Target, the LppX_LprAFG lipoprotein from Aeromicrobium: MRTPLRFLAVVITAVLMSACTSDDSSPGDPEGRVDAAVASLREAPAIDFSIATDELPRGVTGLLSIKGKGDMTPAFEGEARVAAGGTTLPAEVIAMDGELWVKTGLSSEFLSIDPTQFGIPDPAQLVSGEDGALSLLTSATDLEEGEDVRDGRDVLTTITGTIDGARVAALLPTADESGTFEVEYRLNQDDELTDAVITGPFYTDKDDVAYTLKIAALDEPVQITEPARDSGR

Starting binder, a nanobody (VHH): QLQLVESGGGLVQAGGSLRLSCTASGSTFEMGWFRQGPGKEREFVASILVALGSKYYVDSVKGRFTISRDNAKNTLYLQMNSLKSEDTAVYYCAATLTEDPKGPKHWGKGTRVTVSS

Structure prediction before any mutation:
């Protein structure tokens, strides 16, 4: 009785587990769901993008938010907010062709700058570059489906995982490259990404920060054009 | 009331160098330089964000002008190298207040730079 039942239970369990797992979720299904959601964003004519945190550690010069529209050329236009010296710097930004233009409080025109002096990575590379935020979202390991959450009328599937600090530091050099970052994705009922939260040591030797990414496909291309140059433009 | 006092203007030959200074009497969010050439409107030259240290330049001066700041002296500098006749202008220091970063610009009285050919 014990041996026949064990053999039968193993066979039945293996078949049921394979059938249920294969039907409901394929091998690597959380990874496949995230990869598919990000691939949909890369295929869109343009994306609406934001990354933001509510607060930074005391004394940190760093990114509070970027939001705007971009595409896979890559190009980006929008606004950024940087924390420095106890204050917030708002700036309008245009990034394309490896160049960054910024409009601040003193100039009425967009001015070309070196991104490293702005305290953020190149916004176009950050949003849709080869090693940018979309690539970061597909680099997570140890993905697990978590509890569903309710957001109004929607039920969102949560997926959790980890991202290697070296990968984050490649995008944001202030990050602790030896650290581990936690990511939580939320997918709607159509398996579209609604948001992702990445938490970890984005600023070496400081408290952890949580950045929320929101990315949506747009139906139409965006026109992102280089600002006029002052030599007769 | 914020006070901005420029100095360092003068006459210099083309290809020469000059260093402008501007001392602020209070806390500033962004400091910069504008210039007004003969018969022209005032134009942006360069600026620095005080807390972040980020520097901005109009294209016509990139590689020739360097903006910098001494935080201890609350003093802004503009090092102008490889000067050209078109750099002839009155140079104005400008700033915004730390407590009102999007507020009106505060202006110095200006310092004259003349580049002779």
């Amino acid at each position: 009785m014990r041996t026949p039942l064990r053999f039968l239970a193993v066979v039945i369990t293996a078949v049921l587990m394979s059938a249920c797992t294969s039907d409901d979720s394929s091998p690597g299904d959380p990874e496949g769901r995230v990869d598919a959601a990000v691939a949909s964003l890369r295929e869109a004519p343009a994306i609406d993008f934001s990354i933001a945190t509510d607060e930074l550690p005391r004394g940190v010069t760093g990114l509070l938010s970027i939001k705007g529209k971009g595409d896979m050329t890559p190009a980006f236009e929008g606004e950024a907010r940087v924390a420095a010296g106890g204050t917030t710097l708002p700036a309008e930004v245009i990034a394309m062709d490896g160049e960054l233009w910024v409009k601040t409080g003193l100039s009425s025109e967009f001015l070309s700058i070196d991104p490293t002096q702005f305290g953020i990575p190149d916004p176009a590379q950050l949003v849709s570059g080869e090693d940018g935020a979309l690539s970061l979202l597909t680099s997570a390991t140890d993905l697990e489906e978590g509890e569903d959450v309710r957001d109004g009328r929607d039920v969102l599937t949560t997926i959790t995982g980890t991202i290697d600090g070296a990968r984050v530091a490649a995008l944001l050099p202030t990050a602790d490259e030896s650290g581990t970052f936690e990511v939580e994705y939320r997918l709607n009922q159509d398996d579209e990404l609604t948001d992702a939260v990445i938490t970890g040591p984005f600023y070496t030797d400081k408290d952890d920060v949580a950045y929320t990414l929101k990315i949506a496909a747009l139906d139409e291309p965006v026109q992102i054009t280089e600002p006029a140059r002052d030599s007769g433009r | 009331q914020l006070q901005l006092v420029e100095s360092g203007g003068g006459l210099v030959q083309a290809g020469g160098s000059l260093r402008l200074s501007c001392t602020a009497s209070g806390s500033t969010f962004e400091m910069g330089w504008f210039r007004q050439g003969p018969g022209k409107e005032r134009e942006f030259v360069a600026s620095i964000l005080v807390a972040l240290g980020s520097k901005y330049y109009v294209d016509s001066v990139k590689g020739r002008f360097t903006i910098s700041r001494d935080n201890a002296k609350n003093t802004l500098y503009l090092q102008m190298n490889s000067l050209k006749s078109e750099d002839t202008a009155v140079y104005y220091c400008a700033a915004t207040l730390t407590e009102d970063p999007k507020g009106p610009k505060h202006w110095g009285k200006g310092t004259r730079v003349t580049v002779s050919s």

The target site spans strand residues including Ala84, Thr87 to Glu92 and Val102, the loop from Thr104 to Ile113, and helical Phe118. All structures and outcomes here are computed, and none has been checked by experiment. Numbering runs sequentially along each chain, not by an antibody scheme. Substituted residues are always the binder's, and the residues they contact are the target's.

## Design 1

Tyrosine in place of Phe29 comes with leucine in place of Pro101. The starting binder cannot be placed reliably, so its contacts are unknown. The variant is predicted to outperform it and becomes the current lead, on which later designs build until it is beaten.

Tyr29 lies against target Thr87, Thr88 and Leu89, and Leu101 against Pro90, Ala91 and Thr104. Leucine probably offers more hydrophobic reach than proline, though either substitution could be responsible.

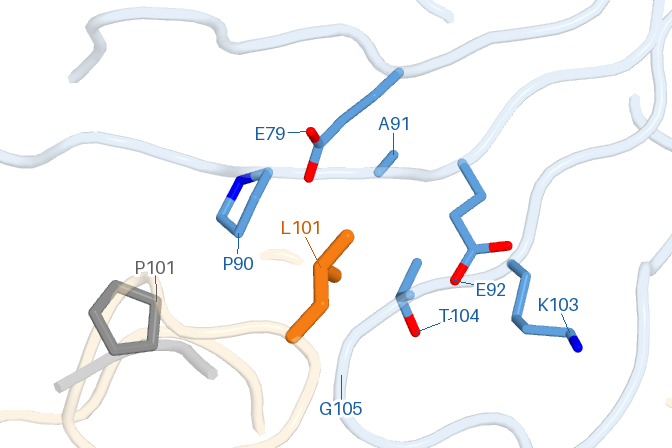
Leucine (orange) in place of Pro101 (gray) near target Pro90, Ala91 and Thr104 (blue), with the old binder laid onto the new pose. Throughout, dashed lines are the polar contacts of just the one model drawn; some don't hold up in repeat predictions, and the text doesn't count them.

## Design 2

Phenylalanine replaces Glu30, and leucine replaces Asp100. Glu30 hydrogen-bonds to target Thr104 and the backbone of Gly105 and Leu106, and rests against Leu106; Asp100 has no consistent partner. For this variant, predicted affinity declines sharply. No reliable pose emerges, plausibly because phenylalanine cannot supply those hydrogen bonds.

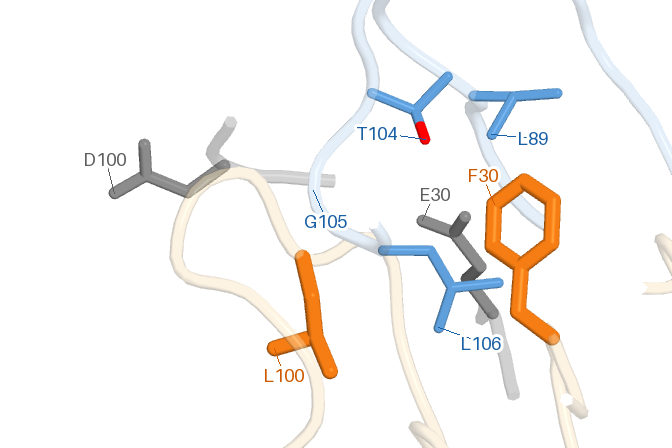
Phenylalanine in place of Glu30 and leucine in place of Asp100, with target Leu89 and Thr104 to Leu106.

## Design 3

Leucine replaces the loop-binding Glu30, and arginine replaces Lys102, which makes no lasting contact. Were the binder to take on both, the expected result would be a large loss of binding. Its placement becomes uncertain, suggesting that aliphatic packing cannot stand in for the carboxylate.

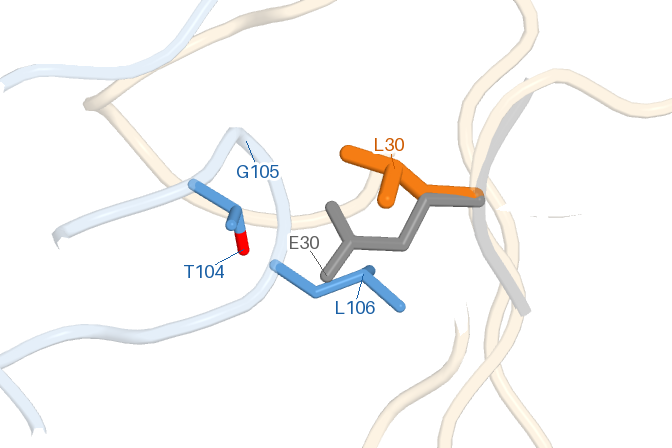
Leucine in place of Glu30 near target Thor104 to Leu106, overlaid on the earlier pose.

## Design 4

Tyrosine replaces Glu30 at the target loop, and isoleucine replaces Ala51, which touches Ala84. The pair greatly weakens predicted affinity and leaves no dependable pose. Tyrosine's hydroxyl may be misplaced for glutamate's bonds, or isoleucine may crowd the target.

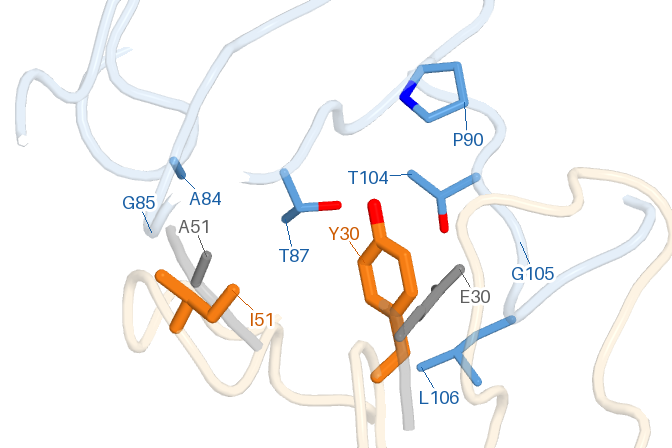
Tyrosine in place of Glu30 and isoleucine in place of Ala51, with target Ala84 and Thr104 to Leu106.

## Design 5

Isoleucine goes in place of Leu49, Leu52 and Lys105. Leu49 grazes target Leu89, Leu52 sits against it, and Lys105 contacts Leu106. The binder is predicted to far outperform the current lead, and all three substitutions carry forward.

Ile49 now packs against Leu89, Ile52 reaches both Ala84 and Leu89, and Ile105 keeps Leu106. Binder Ala51 leaves Ala84, while Glu30 and Ser54 lose hydrogen bonds to the backbone of target Gly105 and Gln117, respectively. A better hydrophobic fit probably outweighs these losses.

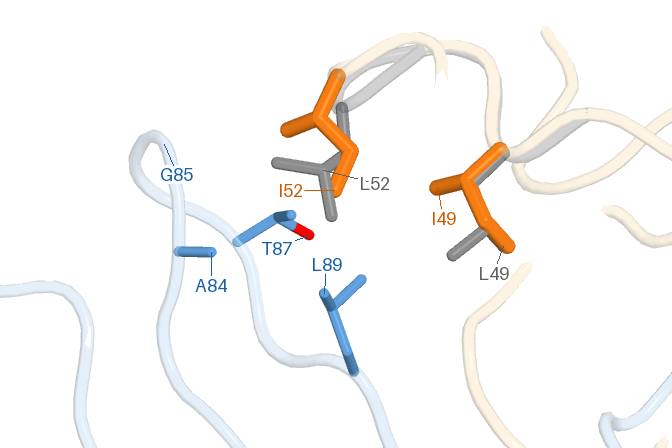
Isoleucine in place of Leu49 and Leu52 near target Ala84 and Leu89, with the old binder laid onto the new pose.

## Design 6

Serine replaces Glu30, still bonded to target Thr104 and Leu106, and glutamate replaces Thr96, which brushes Leu106. For this variant, modelled affinity declines steeply.

Ser30 hardly reaches Leu106. Glu96 contacts Gly105 and Leu106 and forms a salt bridge with Arg233, and binder Ser47 meets Leu106. However, binder Phe44, Lys62 and Leu101 lose contact with Leu111, Ser112 and Glu79, respectively. Serine seems too short for the loop's hydrogen bonds, and a nearby glutamate apparently cannot compensate.

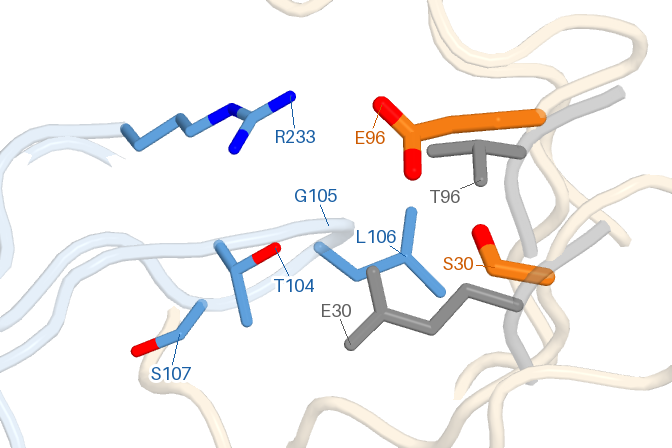
Serine in place of Glu30 and glutamate in place of Thr96, with target Thr104, Leu106 and Arg233.

## Design 7

Phenylalanine goes in place of Met31 and Ala95, both at the fringe of target Leu106. Adopting them would bring a predicted loss of binding.

Neither ring gains more contact with Leu106. Binder Val58 meets target Asp230, but binder Glu43 also approaches that like charge. Repulsion or crowding within the nanobody may contribute, though the contacts give no clear explanation.

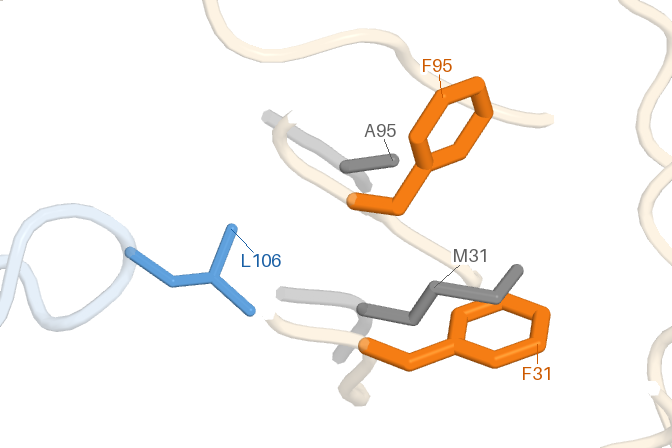
Phenylalanine in place of Met31 and Ala95, with target Leu106.

## Design 8

Alanine replaces Tyr29, which in the current lead hydrogen-bonds to the backbone of target Thr88, and proline replaces the loop-binding Glu30. Together they severely weaken computed affinity. The binder has no convincing placement, probably because it loses hydrogen bonds to strand and loop at once.

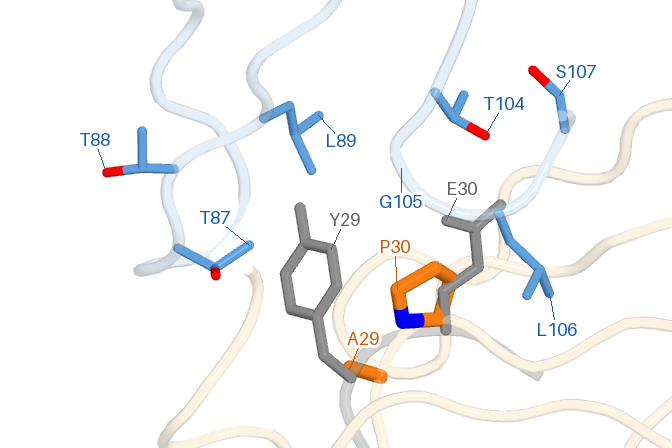
Alanine in place of Tyr29 and proline in place of Glu30 near target Thr88 and Thr104, overlaid on the earlier pose.

## Design 9

Leucine returns in place of Ile49, isoleucine replaces Ala95, and threonine replaces Leu101. Ile49 contacts target Leu89, Ala95 skims Leu106, and Leu101 covers Glu79, Pro90, Ala91 and Thr104. The binder is predicted to fall far short of the current lead. Its pose is unresolved; threonine may be too small and polar for that patch, though the other substitutions could also matter.

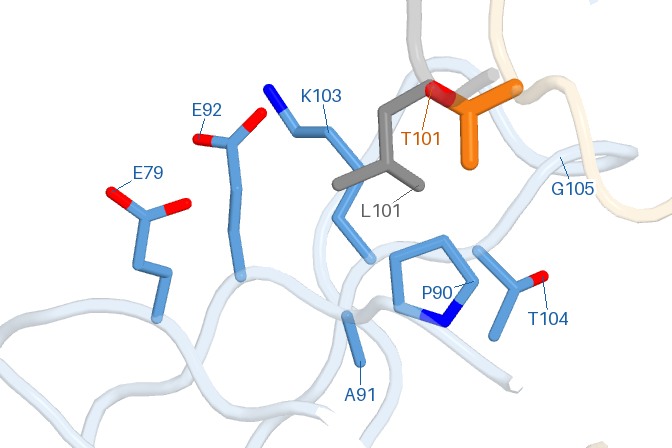
Threonine in place of Leu101, with target Glu79, Pro90, Ala91 and Thr104.

## Design 10

Threonine replaces Tyr29, alanine replaces Gly32, and glutamate replaces Leu101. The old residues respectively bond to target Thr88, graze Leu106 and cover the Pro90 patch. For this variant, predicted affinity drops sharply, with no settled pose. Threonine probably cannot reach Thr88, and glutamate may be repelled by target Glu79.

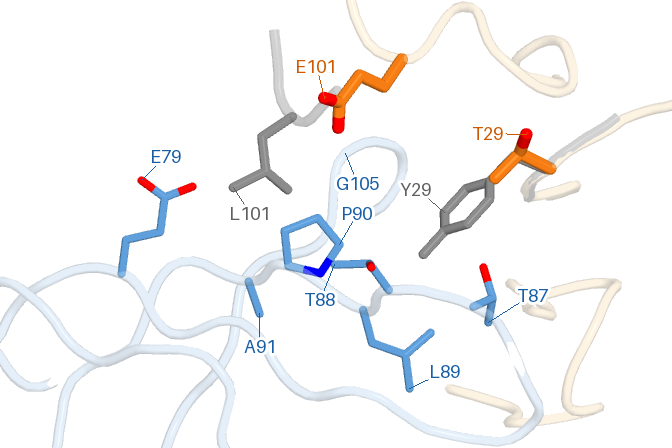
Glutamate in place of Leu101 and threonine in place of Tyr29 near target Glu79, Thr88 and Pro90, overlaid on the earlier pose.

## Design 11

Glutamine replaces Ile52, which lies against target Ala84 and Leu89, and methionine replaces Ala94, in marginal contact with Leu106. Were the binder to take these on, much of its predicted binding would be lost. It cannot be positioned reliably. A polar amide likely suits the nonpolar patch poorly, and methionine may add strain.

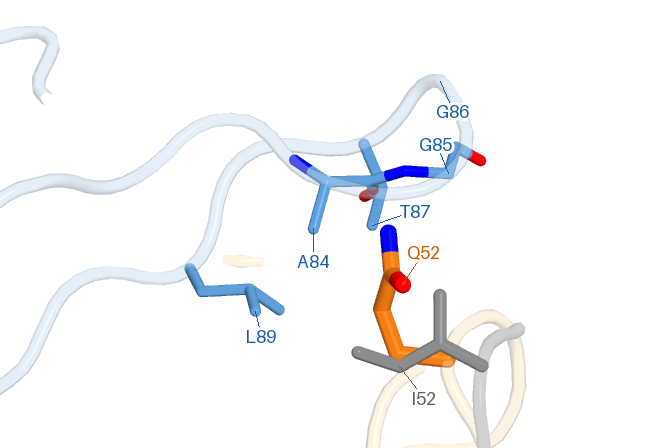
Glutamine in place of Ile52 near target Ala84 and Leu89, overlaid on the earlier pose.

## Design 12

Leucine replaces Glu30, partner to target Thr104 and Leu106, and serine replaces Glu99, which leans on Pro90. The combination greatly weakens expected affinity, and no trustworthy pose remains. As in design 3, lost hydrogen bonds to the loop are a likely cause.

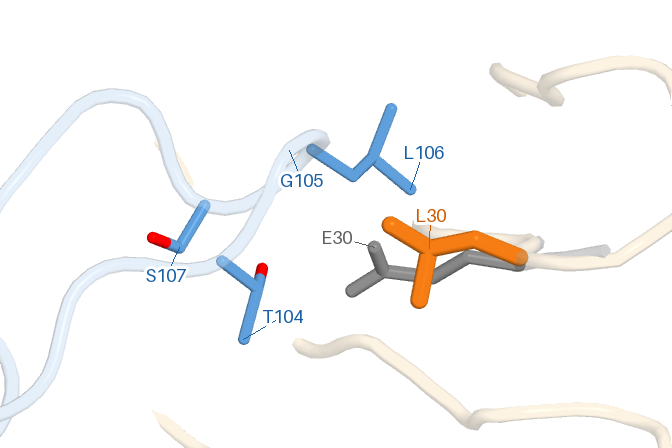
Leucine in place of Glu30 near target Thr104 to Ser107, overlaid on the earlier pose.

## Design 13

Serine replaces Ala51, threonine replaces Lys55, and proline replaces Ile105. Ala51 contacts target Thr87, Lys55 brushes Gln117, and Ile105 rests on Leu106. The binder is predicted to underperform the current lead by a wide margin. Its placement is unclear; proline may distort the backbone beside Leu106, but its effect is not isolated.

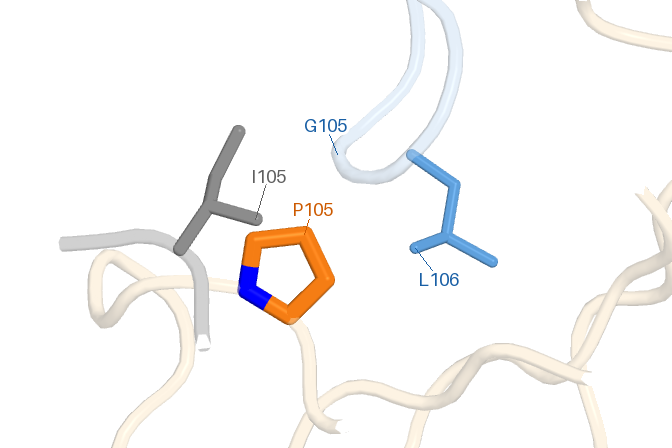
Proline in place of Ile105, with target Gly105 and Leu106.

## Design 14

Tryptophan replaces Glu30, methionine replaces Ala95, and asparagine replaces Thr96. Glu30 bonds to the target loop, while the other two only skim Leu106. For this variant, computed affinity declines heavily. No credible pose appears, perhaps because added bulk compounds the loss of the carboxylate.

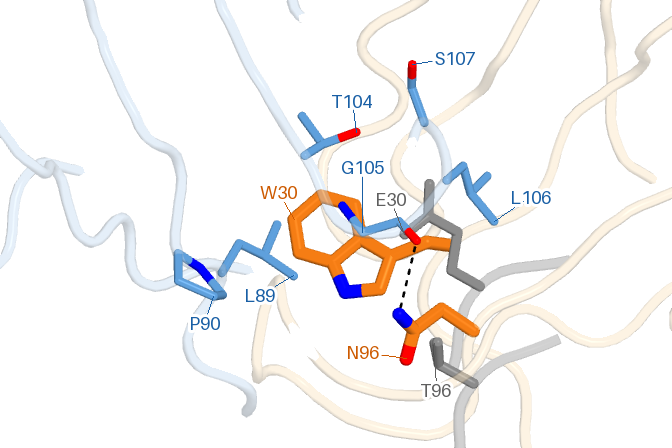
Tryptophan in place of Glu30 and asparagine in place of Thr96, with target Leu89, Pro90 and Thr104 to Ser107.

## Design 15

Tryptophan replaces Tyr29, bonded to target Thr88, and asparagine replaces Tyr56, which nestles against Val102, Thr104, Leu111 and Phe118. Taking on both would mean a large predicted loss of binding. The pose becomes indeterminate. Asparagine probably cannot fill the ring's mostly hydrophobic seat, and tryptophan lacks tyrosine's hydroxyl.

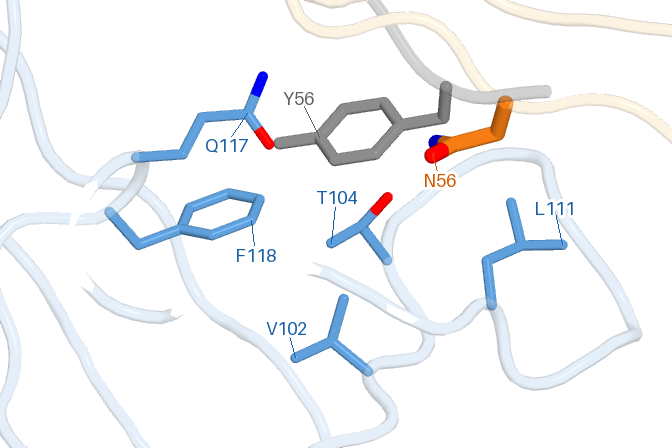
Asparagine in place of Tyr56, with target Val102, Thr104, Leu111 and Phe118.

## Design 16

Valine replaces Ile52, which contacts target Ala84 and Leu89, and histidine replaces Ile105, which contacts Leu106. The pair improves predicted affinity and is kept.

Val52 retains both partners. His105 stays against Leu106 and adds a hydrogen bond to the backbone of target Gly105. That bond may explain the gain, although neither substitution is tested alone.

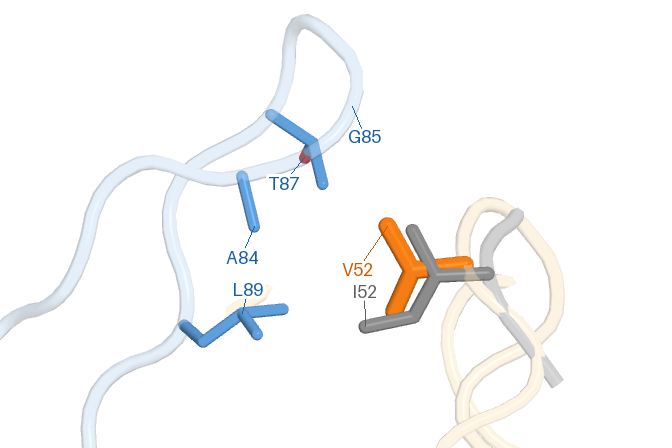
Valine in place of Ile52, with target Ala84 and Leu89.

## The best design and what the target favors

Design 16 ranks highest, with predicted binding far above the start: QLQLVESGGGLVQAGGSLRLSCTASGSTYEMGWFRQGPGKEREFVASIIVAVGSKYYVDSVKGRFTISRDNAKNTLYLQMNSLKSEDTAVYYCAATLTEDLKGPHHWGKGTRVTVSS

It differs from the start at Tyr29, Ile49, Val52, Leu101 and His105, and its interface is modelled with confidence.

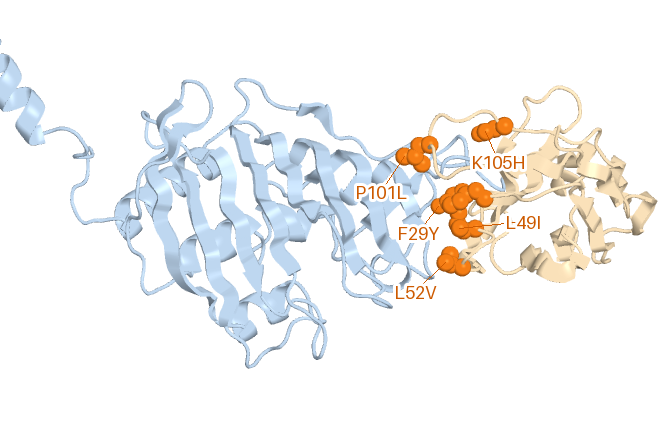
The final complex, with the target pale blue, the binder pale orange and side chains that differ from the start as orange spheres.

Every design combines substitutions, so preferences at single positions are inferences. At the target loop, the predictions favor binder Glu30, hydrogen-bonded to Thr104 and the Leu106 backbone. Binder Phe34, Thr96 and His105 also surround Leu106, with histidine providing both packing and a hydrogen bond.

Along the strands, they favor Tyr29 for its bond to target Thr88, branched nonpolar side chains at binder positions 49 and 52 near Leu89, and leucine at 101 over Pro90 and Ala91. The binder's aromatic Tyr56 and Phe44 cover the area around target Leu111.

They disfavor designs that swap Glu30 for a hydrophobic, aromatic or short residue, put polar side chains at 52 or 101, or replace Tyr29 or Tyr56. Proline at 105 and extra bulk at 31, 32, 94 or 95 also appear only in designs predicted to bind less well.